Minibinder mutations against a DUF1330 domain

A surface that mixes greasy and charged side chains poses a chemical problem: a binder must cover the hydrophobic groups without stranding polar ones away from water. The site here, formed by helix, strand and loop, belongs to a DUF1330 domain-containing protein from a species of Aliiglaciecola.

Target sequence: MRKENKMTQQHPVHVLAQLRIEDKETFMEHYIKPLQRINSRHEVEVVSASFDIDVIEGDAHHNMTAILKFPSRQVFDAWYADDEYQPLIKIRKRLSDPKTASLICINPGMEVQQDAN

Starting binder, 68 residues: QVEVDSFSDFMAALNARIAERLGRPPSKADRDRAFNVFFFEWIEANREGEDSDADSFAERVLAPFFSQ

Structure prediction before any mutation:
């Protein structure tokens, strides 16, 4: 049976992280670095990440934005529940301003065709 | 150690090579720009298990920016 050898994910989800991080080197060393091992076993894709954010409209106070892609909601749920990730969640929260922090999972919505105008 | 697994070692190597090319110590603005431009290269290297030492990796990622 070979129908399971594809890495095709039928309904990818995206995750938007918006954080305010003042101690960026500690964030990289103590959160991002150990996170790579966890990410490697869950097929996480970093679509975009930046510490150089311009707010065009609105009242946003974060200075870091990351967009992640997971092959499915189930893979995101497994990633977030990973036992080795739980201590890292605590580190991320200690290093970020809780008033501005958000982690949003963008589930598939209504069907949208490419180039739809 | 020959692996790019310490972010502080990577940034130190990167800023040292920038200082060589500028002919002066990097300012805070230079160091912030280096962080903003190159932190993702470090993430990718660690995700893929890159085993270059910090100096070799920093030289490789900087080469396109200082080629003349």
């Amino acid at each position: 049976m070979r129908k399971e050898n594809k890495m095709t994910q039928q309904h990818p989800v995206h995750v938007l992280a918006q954080l305010r991080i003042e101690d960026k080197e500690t964030f990289m060393e103590h959160y991002i670095k150990p996170l790579q091992r966890i990410n490697s076993r869950h097929e996480v894709e970093v679509v975009s990440a930046s510490f150089d954010i311009d707010v065009i409209e609105g009242d946003a106070h974060h200075n870091m934005t990351a967009i992640l892609k997971f092959p499915s909601r189930q893979v995101f749920d497994a990633w977030y529940a990973d036992d080795e990730y739980q201590p890292l969640i605590k580190i991320r929260k200690r290093l970020s301003d809780p008033k501005t922090a958000s982690l949003i999972c963008i589930n598939p919505g209504m069907e949208v065709q490419q180039d739809a105008n | 150690q020959v692996e790019v697994d310490s972010f502080s070692d990577f940034m130190a190597a990167l800023n040292a090579r920038i200082a060589e090319r500028l002919g002066r110590p990097p300012s805070k603005a230079d160091r912030d720009r280096a962080f903003n431009v190159f932190f993702f290269e470090w993430i990718e290297a660690n995700r893929e298990g890159e085993d270059s030492d910090a100096d070799s990796f920093a030289e490789r990622v900087l080469a396109p920016f200082f080629s003349q």

All structures and outcomes come from computation, and none from experiment. Each candidate is compared with the template, the best design so far. Mutations are always in the binder.

The first candidate is F7W, in helix 1. The starting design has no reliable pose, so F7 has no assignable partners. The interface after F7W is plausibly less stable. The variant is equally hard to place, leaving no contacts to explain why.

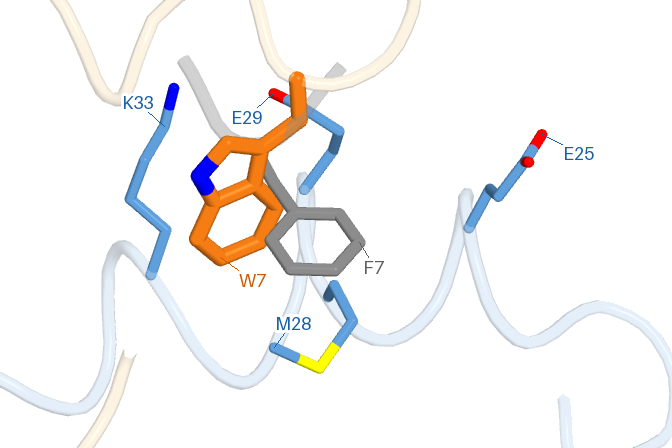
F7W near target E25, M28, E29 and K33, with the old side chain gray, the new one orange and target residues blue. The close-ups each come from a single predicted structure, whose polar contacts are dashed; some don't hold up in repeat predictions, and the text doesn't count them.

F35Y adds a hydroxyl to a helix 2 ring whose partners are also unknown. In predicted binding, the advantage goes to the template. The pose stays uncertain, and so does the cause.

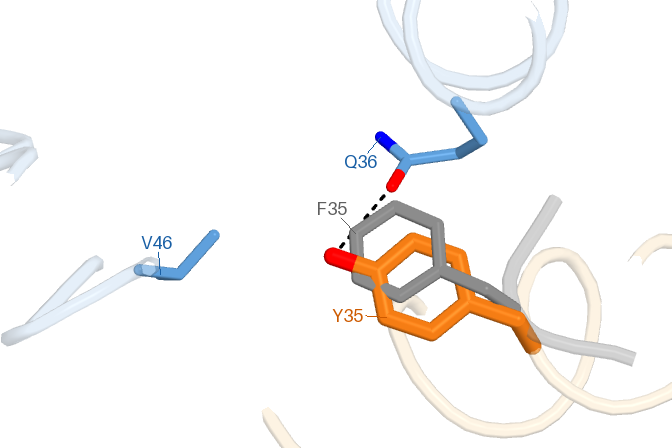
F35Y near target Q36 and V46, with the old binder laid onto the new pose.

D5E, F7N, S8N and F40Q together alter the N-terminal loop and helices 1 and 2, again without known contacts. Predicted affinity moves downward, and no clear pose emerges. Losing two aromatic rings may cost hydrophobic surface, but the mutations cannot be separated.

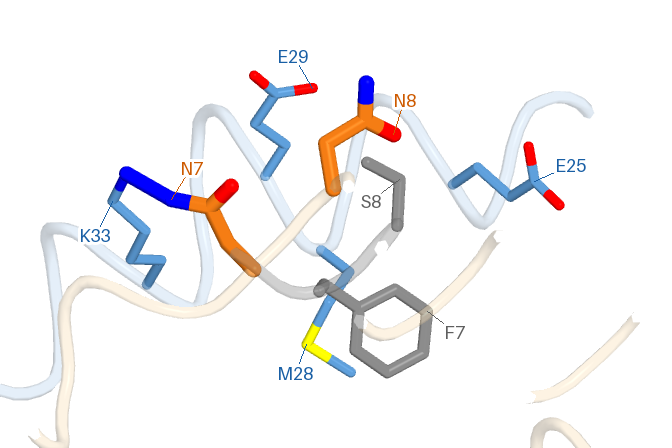
F7N and S8N near target E25, M28, E29 and K33.

F40Y changes another helix 2 phenylalanine with no established partner. Think of it as a predicted downgrade to binding. The variant offers no dependable geometry to interpret.

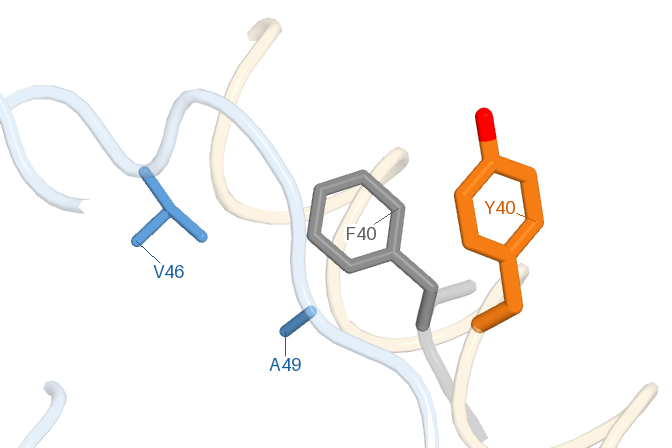
F40Y near target V46 and A49.

F35L trades the ring at 35, still unplaced, for a branched aliphatic group. The interface is plausibly less stable, and the pose remains unsettled. With tyrosine also losing, this position may prefer phenylalanine's particular shape.

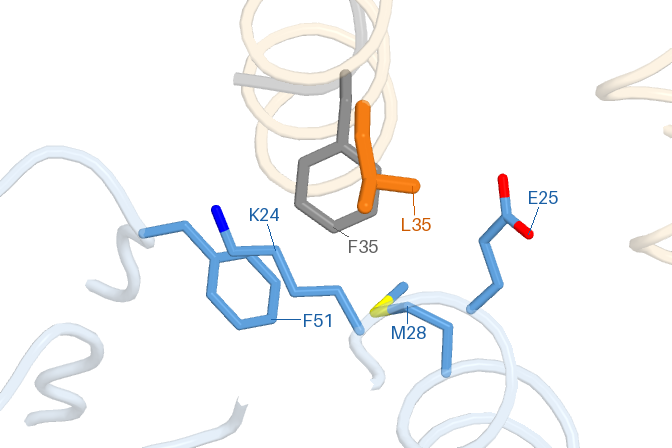
F35L near target K24, E25, M28 and F51.

F40W enlarges the ring at 40, whose contacts are unknown. The predicted advantage goes to the variant. A credible pose appears, with W40 against V46 on a target strand. The broad indole may supply nonpolar contact that phenylalanine and tyrosine cannot. F40W enters the template.

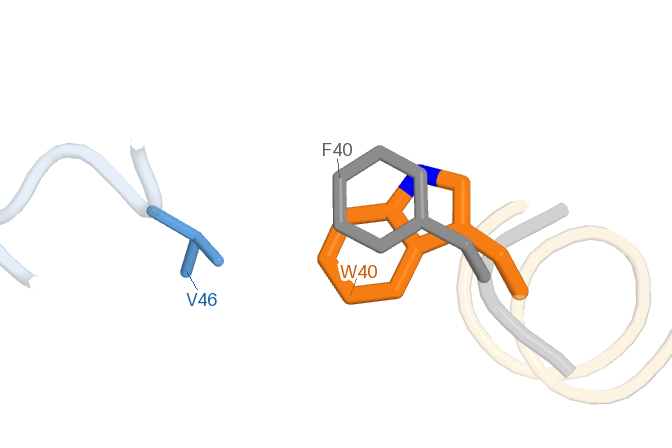
F40W beside target V46.

F7V shrinks a residue that, in this template, lies against target E25 and M28 and makes a backbone hydrogen bond to E29. Predicted affinity moves sharply upward. V7 keeps those contacts and also packs against E29. Binder V4 gains a backbone hydrogen bond to target K33, binder D32 a salt bridge with target K24, and binder F35 contact with target E25. Meanwhile W40 leaves target V46, and binder I43 leaves target M28 and I32. A compact side chain probably lets the binder settle differently against the target helix, consistent with the earlier loss for bulky tryptophan. F7V is kept.

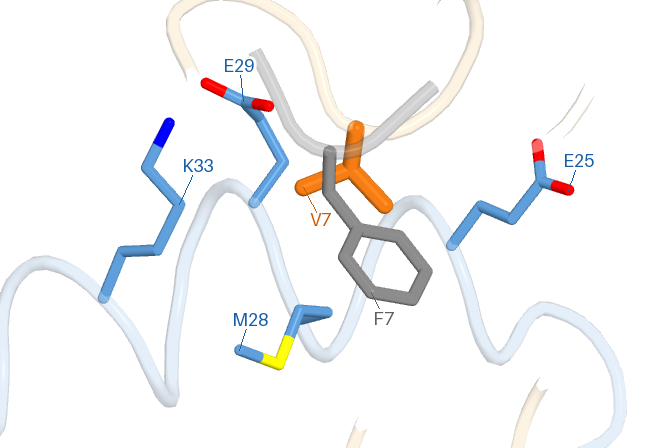
F7V near target E25, M28, E29 and K33.

S6N changes a loop serine that only grazes target E29 and K33. It amounts to a large predicted downgrade. The pose becomes unreliable. So light a contact does not explain this, though serine may support the local backbone shape.

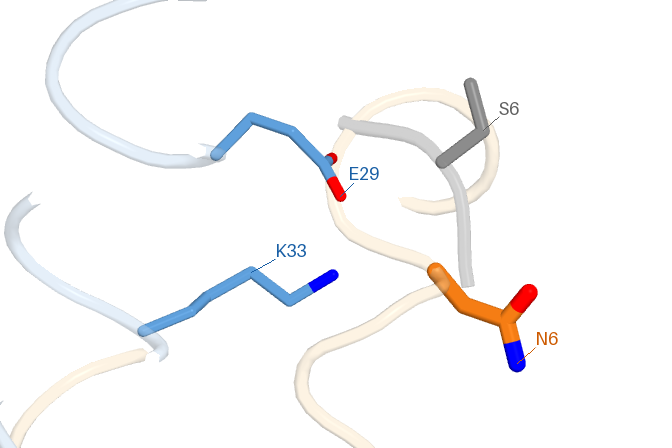
S6N near target E29 and K33, with the variant laid onto the earlier pose.

W42Y alters a helix 2 residue resting on target M28, I32, K33 and Q36. The resulting interface is plausibly more stable. Y42 keeps the same partners, and binder N46 now reaches target Q36. The smaller ring with its polar tip may better suit this partly greasy, partly polar patch. W42Y is carried forward.

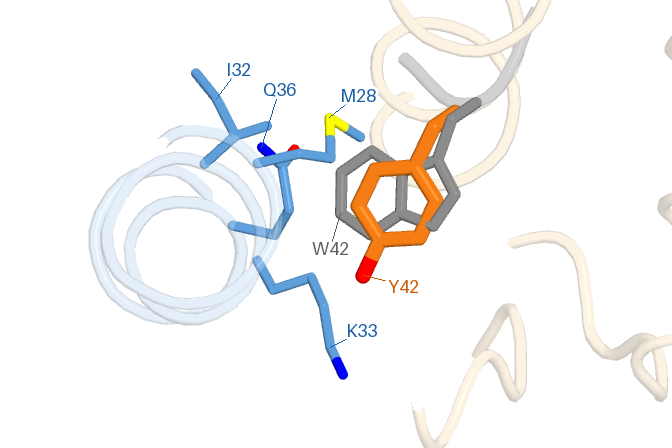
W42Y against target M28, I32, K33 and Q36.

The next candidate combines D5K, N36G, F39S and N46V. Binder D5 makes a backbone hydrogen bond to target K33, and N46 touches target Q36. Binder N36 hydrogen-bonds to target S50 and the backbone of F51, and also packs against F51. F39 contacts target I32, A49, S50, F51 and M64. The template holds a wide predicted advantage. The variant has no trustworthy pose, perhaps because it strips out both a hydrophobic anchor and the neighboring hydrogen bonds.

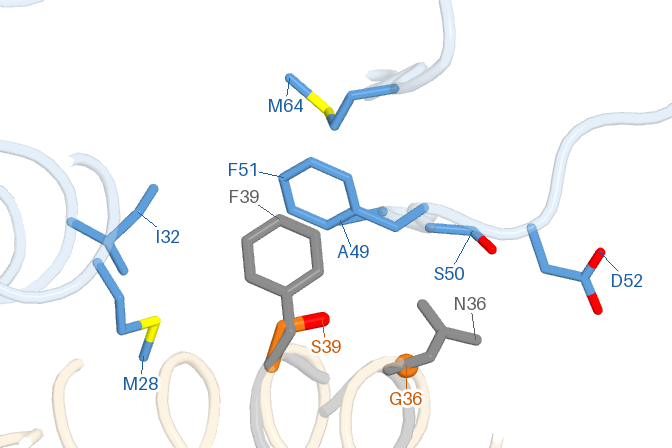
F39S and N36G near target I32, A49, S50, F51 and M64, with the variant laid onto the earlier pose.

S6F puts a ring in place of the serine that brushes target E29 and K33. Predicted affinity moves steeply downward. F6 touches them just as lightly. W40 gains target V47, but binder V4 and D5 lose their backbone hydrogen bonds to target K33, and F35 loses target E25. Together with S6N, this suggests that larger residues here disturb the loop.

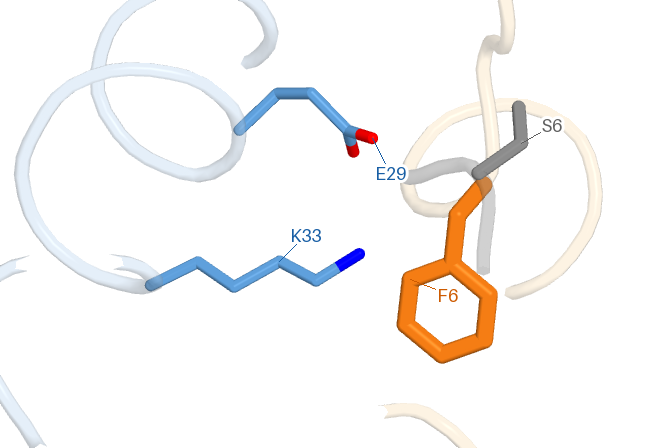
F6, introduced by S6F, near target E29 and K33.

V4I, M11T, N36Y and F39Q come together. V4 bonds through its backbone to target K33, M11 in helix 1 skims target E25, and N36 and F39 hold the region around target F51. Think of the set as a major predicted downgrade. I4 keeps its bond and T11 gains a hydrogen bond to target E25. However, Y36 merely packs against target S50 and D52, Q39 touches only target M28 and F51, and the salt bridge to target K24 disappears. The losses probably outweigh the new bond, although no mutation is isolated.

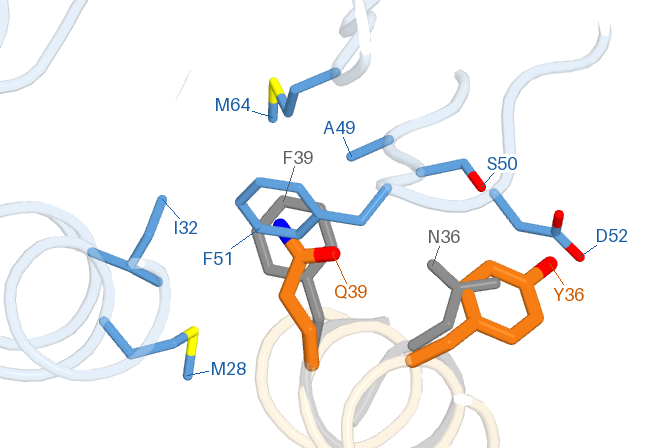
F39Q and N36Y near target M28, I32, A49, S50, F51, D52 and M64.

Another candidate carries D5N, F38Y, I43V and R47Y. D5 supplies its backbone bond to target K33, and F38 lies on target M28. I43 packs against target V46, which R47 barely reaches. The interface is plausibly much less stable, and the pose is no longer dependable. A hydroxyl beside methionine or a shorter side chain at 43 could weaken nonpolar packing, but neither is tested alone.

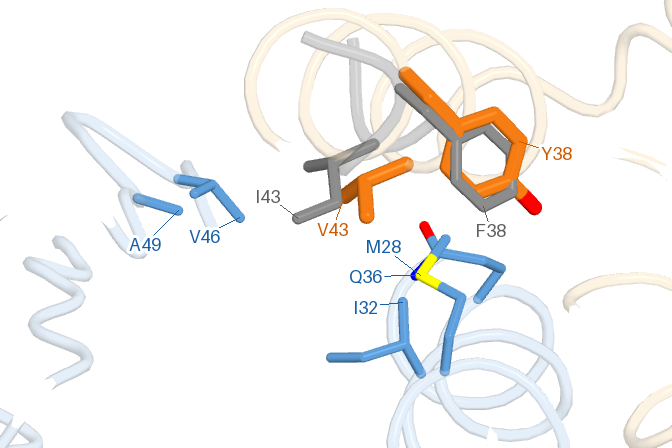
I43V and F38Y near target M28, I32 and V46, with the variant laid onto the earlier pose.

D5E, S8K, D32Y and F39H follow. D5 bonds to target K33, S8 grazes target E25, D32 pairs with target K24, and F39 sits in the cluster around target F51. Predicted binding strongly favors the template. The variant cannot be placed reliably. Tyrosine cannot form the salt bridge, and histidine is polar for that cluster, so either could contribute.

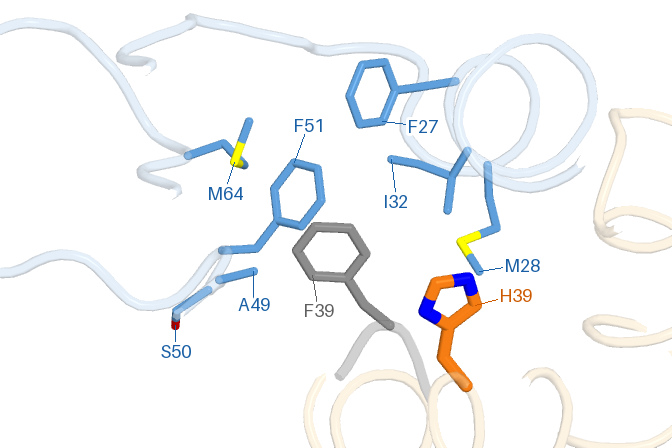
F39H near target I32, A49, S50, F51 and M64, with the variant laid onto the earlier pose.

F35I, N36K, I43W and R47D all fall in helix 2. F35 spans target K24, E25, M28 and F51, N36 bonds to target S50 and F51, and I43 and, faintly, R47 meet target V46. Predicted affinity drops a long way, with no clear pose. Replacing both the ring at 35 and the amide at 36 may undo the grip around target F51, though the other mutations could matter too.

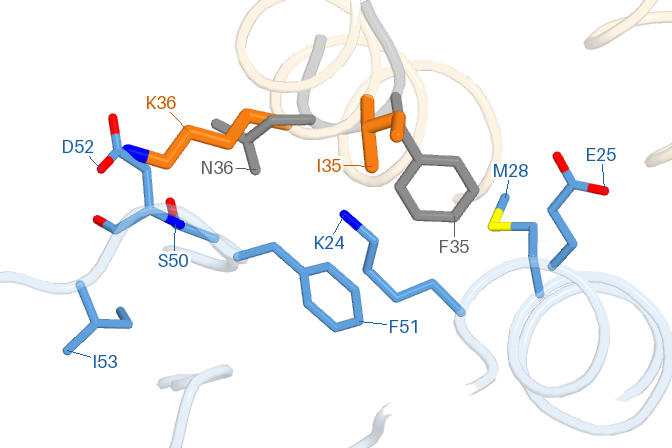
F35I and N36K near target K24, E25, M28, S50 and F51, with the variant laid onto the earlier pose.

V7Y, S8H, M11H and F35N change residues facing target E25. V7 also meets target M28 and E29, S8 and M11 make only glancing contact, and F35 also covers target K24, M28 and F51. This counts as a large predicted downgrade, and the pose is uncertain. Renewed bulk at 7 and a lost ring at 35 are plausible causes, in line with the single mutations.

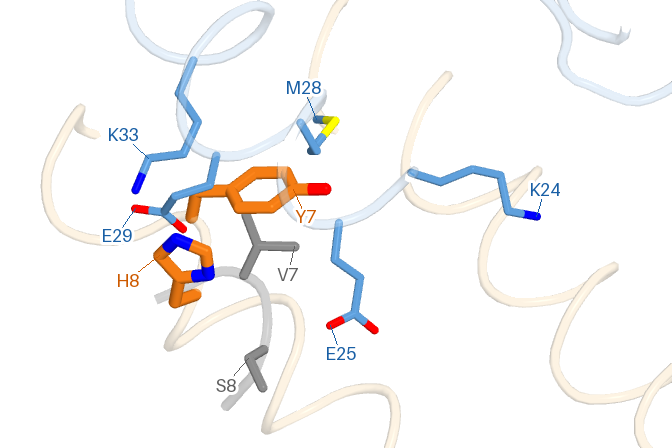
V7Y and S8H near target K24, E25, M28, E29 and K33, with the variant laid onto the earlier pose.

The next candidate joins V4I, D5P, F38M and P64A. V4 and D5 make backbone bonds to target K33, F38 rests on target M28, and binder P64, in helix 3, has no consistent target contact. The interface is plausibly more stable. I4 keeps its bond, while P5 loses the other and only brushes target E29 and K33. M38 stays on target M28, and A64 still makes no lasting contact. The contacts do not explain the gain. Proline might stiffen the loop and alanine might favor helix 3, but no single mutation can take the credit. All four are kept.

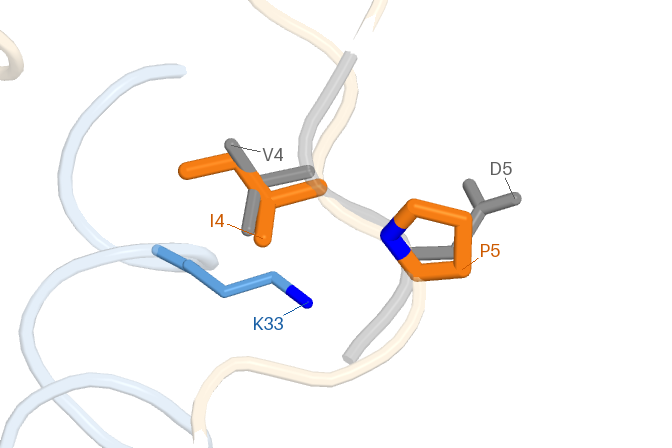
D5P and V4I beside target K33.

This design is the overall best. It carries V4I, D5P, F7V, F38M, F40W, W42Y and P64A, has a confidently modelled interface, and is predicted to bind far better than the start.

Final sequence: QVEIPSVSDFMAALNARIAERLGRPPSKADRDRAFNVMFWEYIEANREGEDSDADSFAERVLAAFFSQ

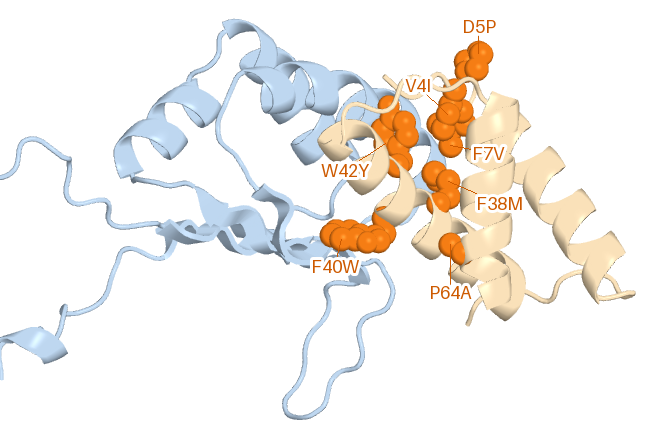
The final complex, with the target pale blue, the binder pale orange and side chains that differ from the start as orange spheres.

Along the target helix, the predictions favor a compact valine at binder position 7 against target E25, M28 and E29, and tyrosine at 42 across target M28, I32, K33 and Q36. Binder F35 bridges target K24, E25, M28 and F51, with M11 on target E25 and M38 on target M28. On the target strands and loop, the favored design places F39 among I32, A49, S50, F51 and M64, W40 against S48 and A49, and I43 against V46.

Polar contacts complete the modelled interface: the amide of binder N36 at target S50 and F51, the acid of binder D32 at target K24, the backbone of binder I4 at target K33, and binder N46 resting on target Q36. The predictions argue against enlarging S6, putting aromatic bulk at 7 or replacing F35. They also favor keeping D32, N36 and F39, although those are only ever changed alongside other mutations.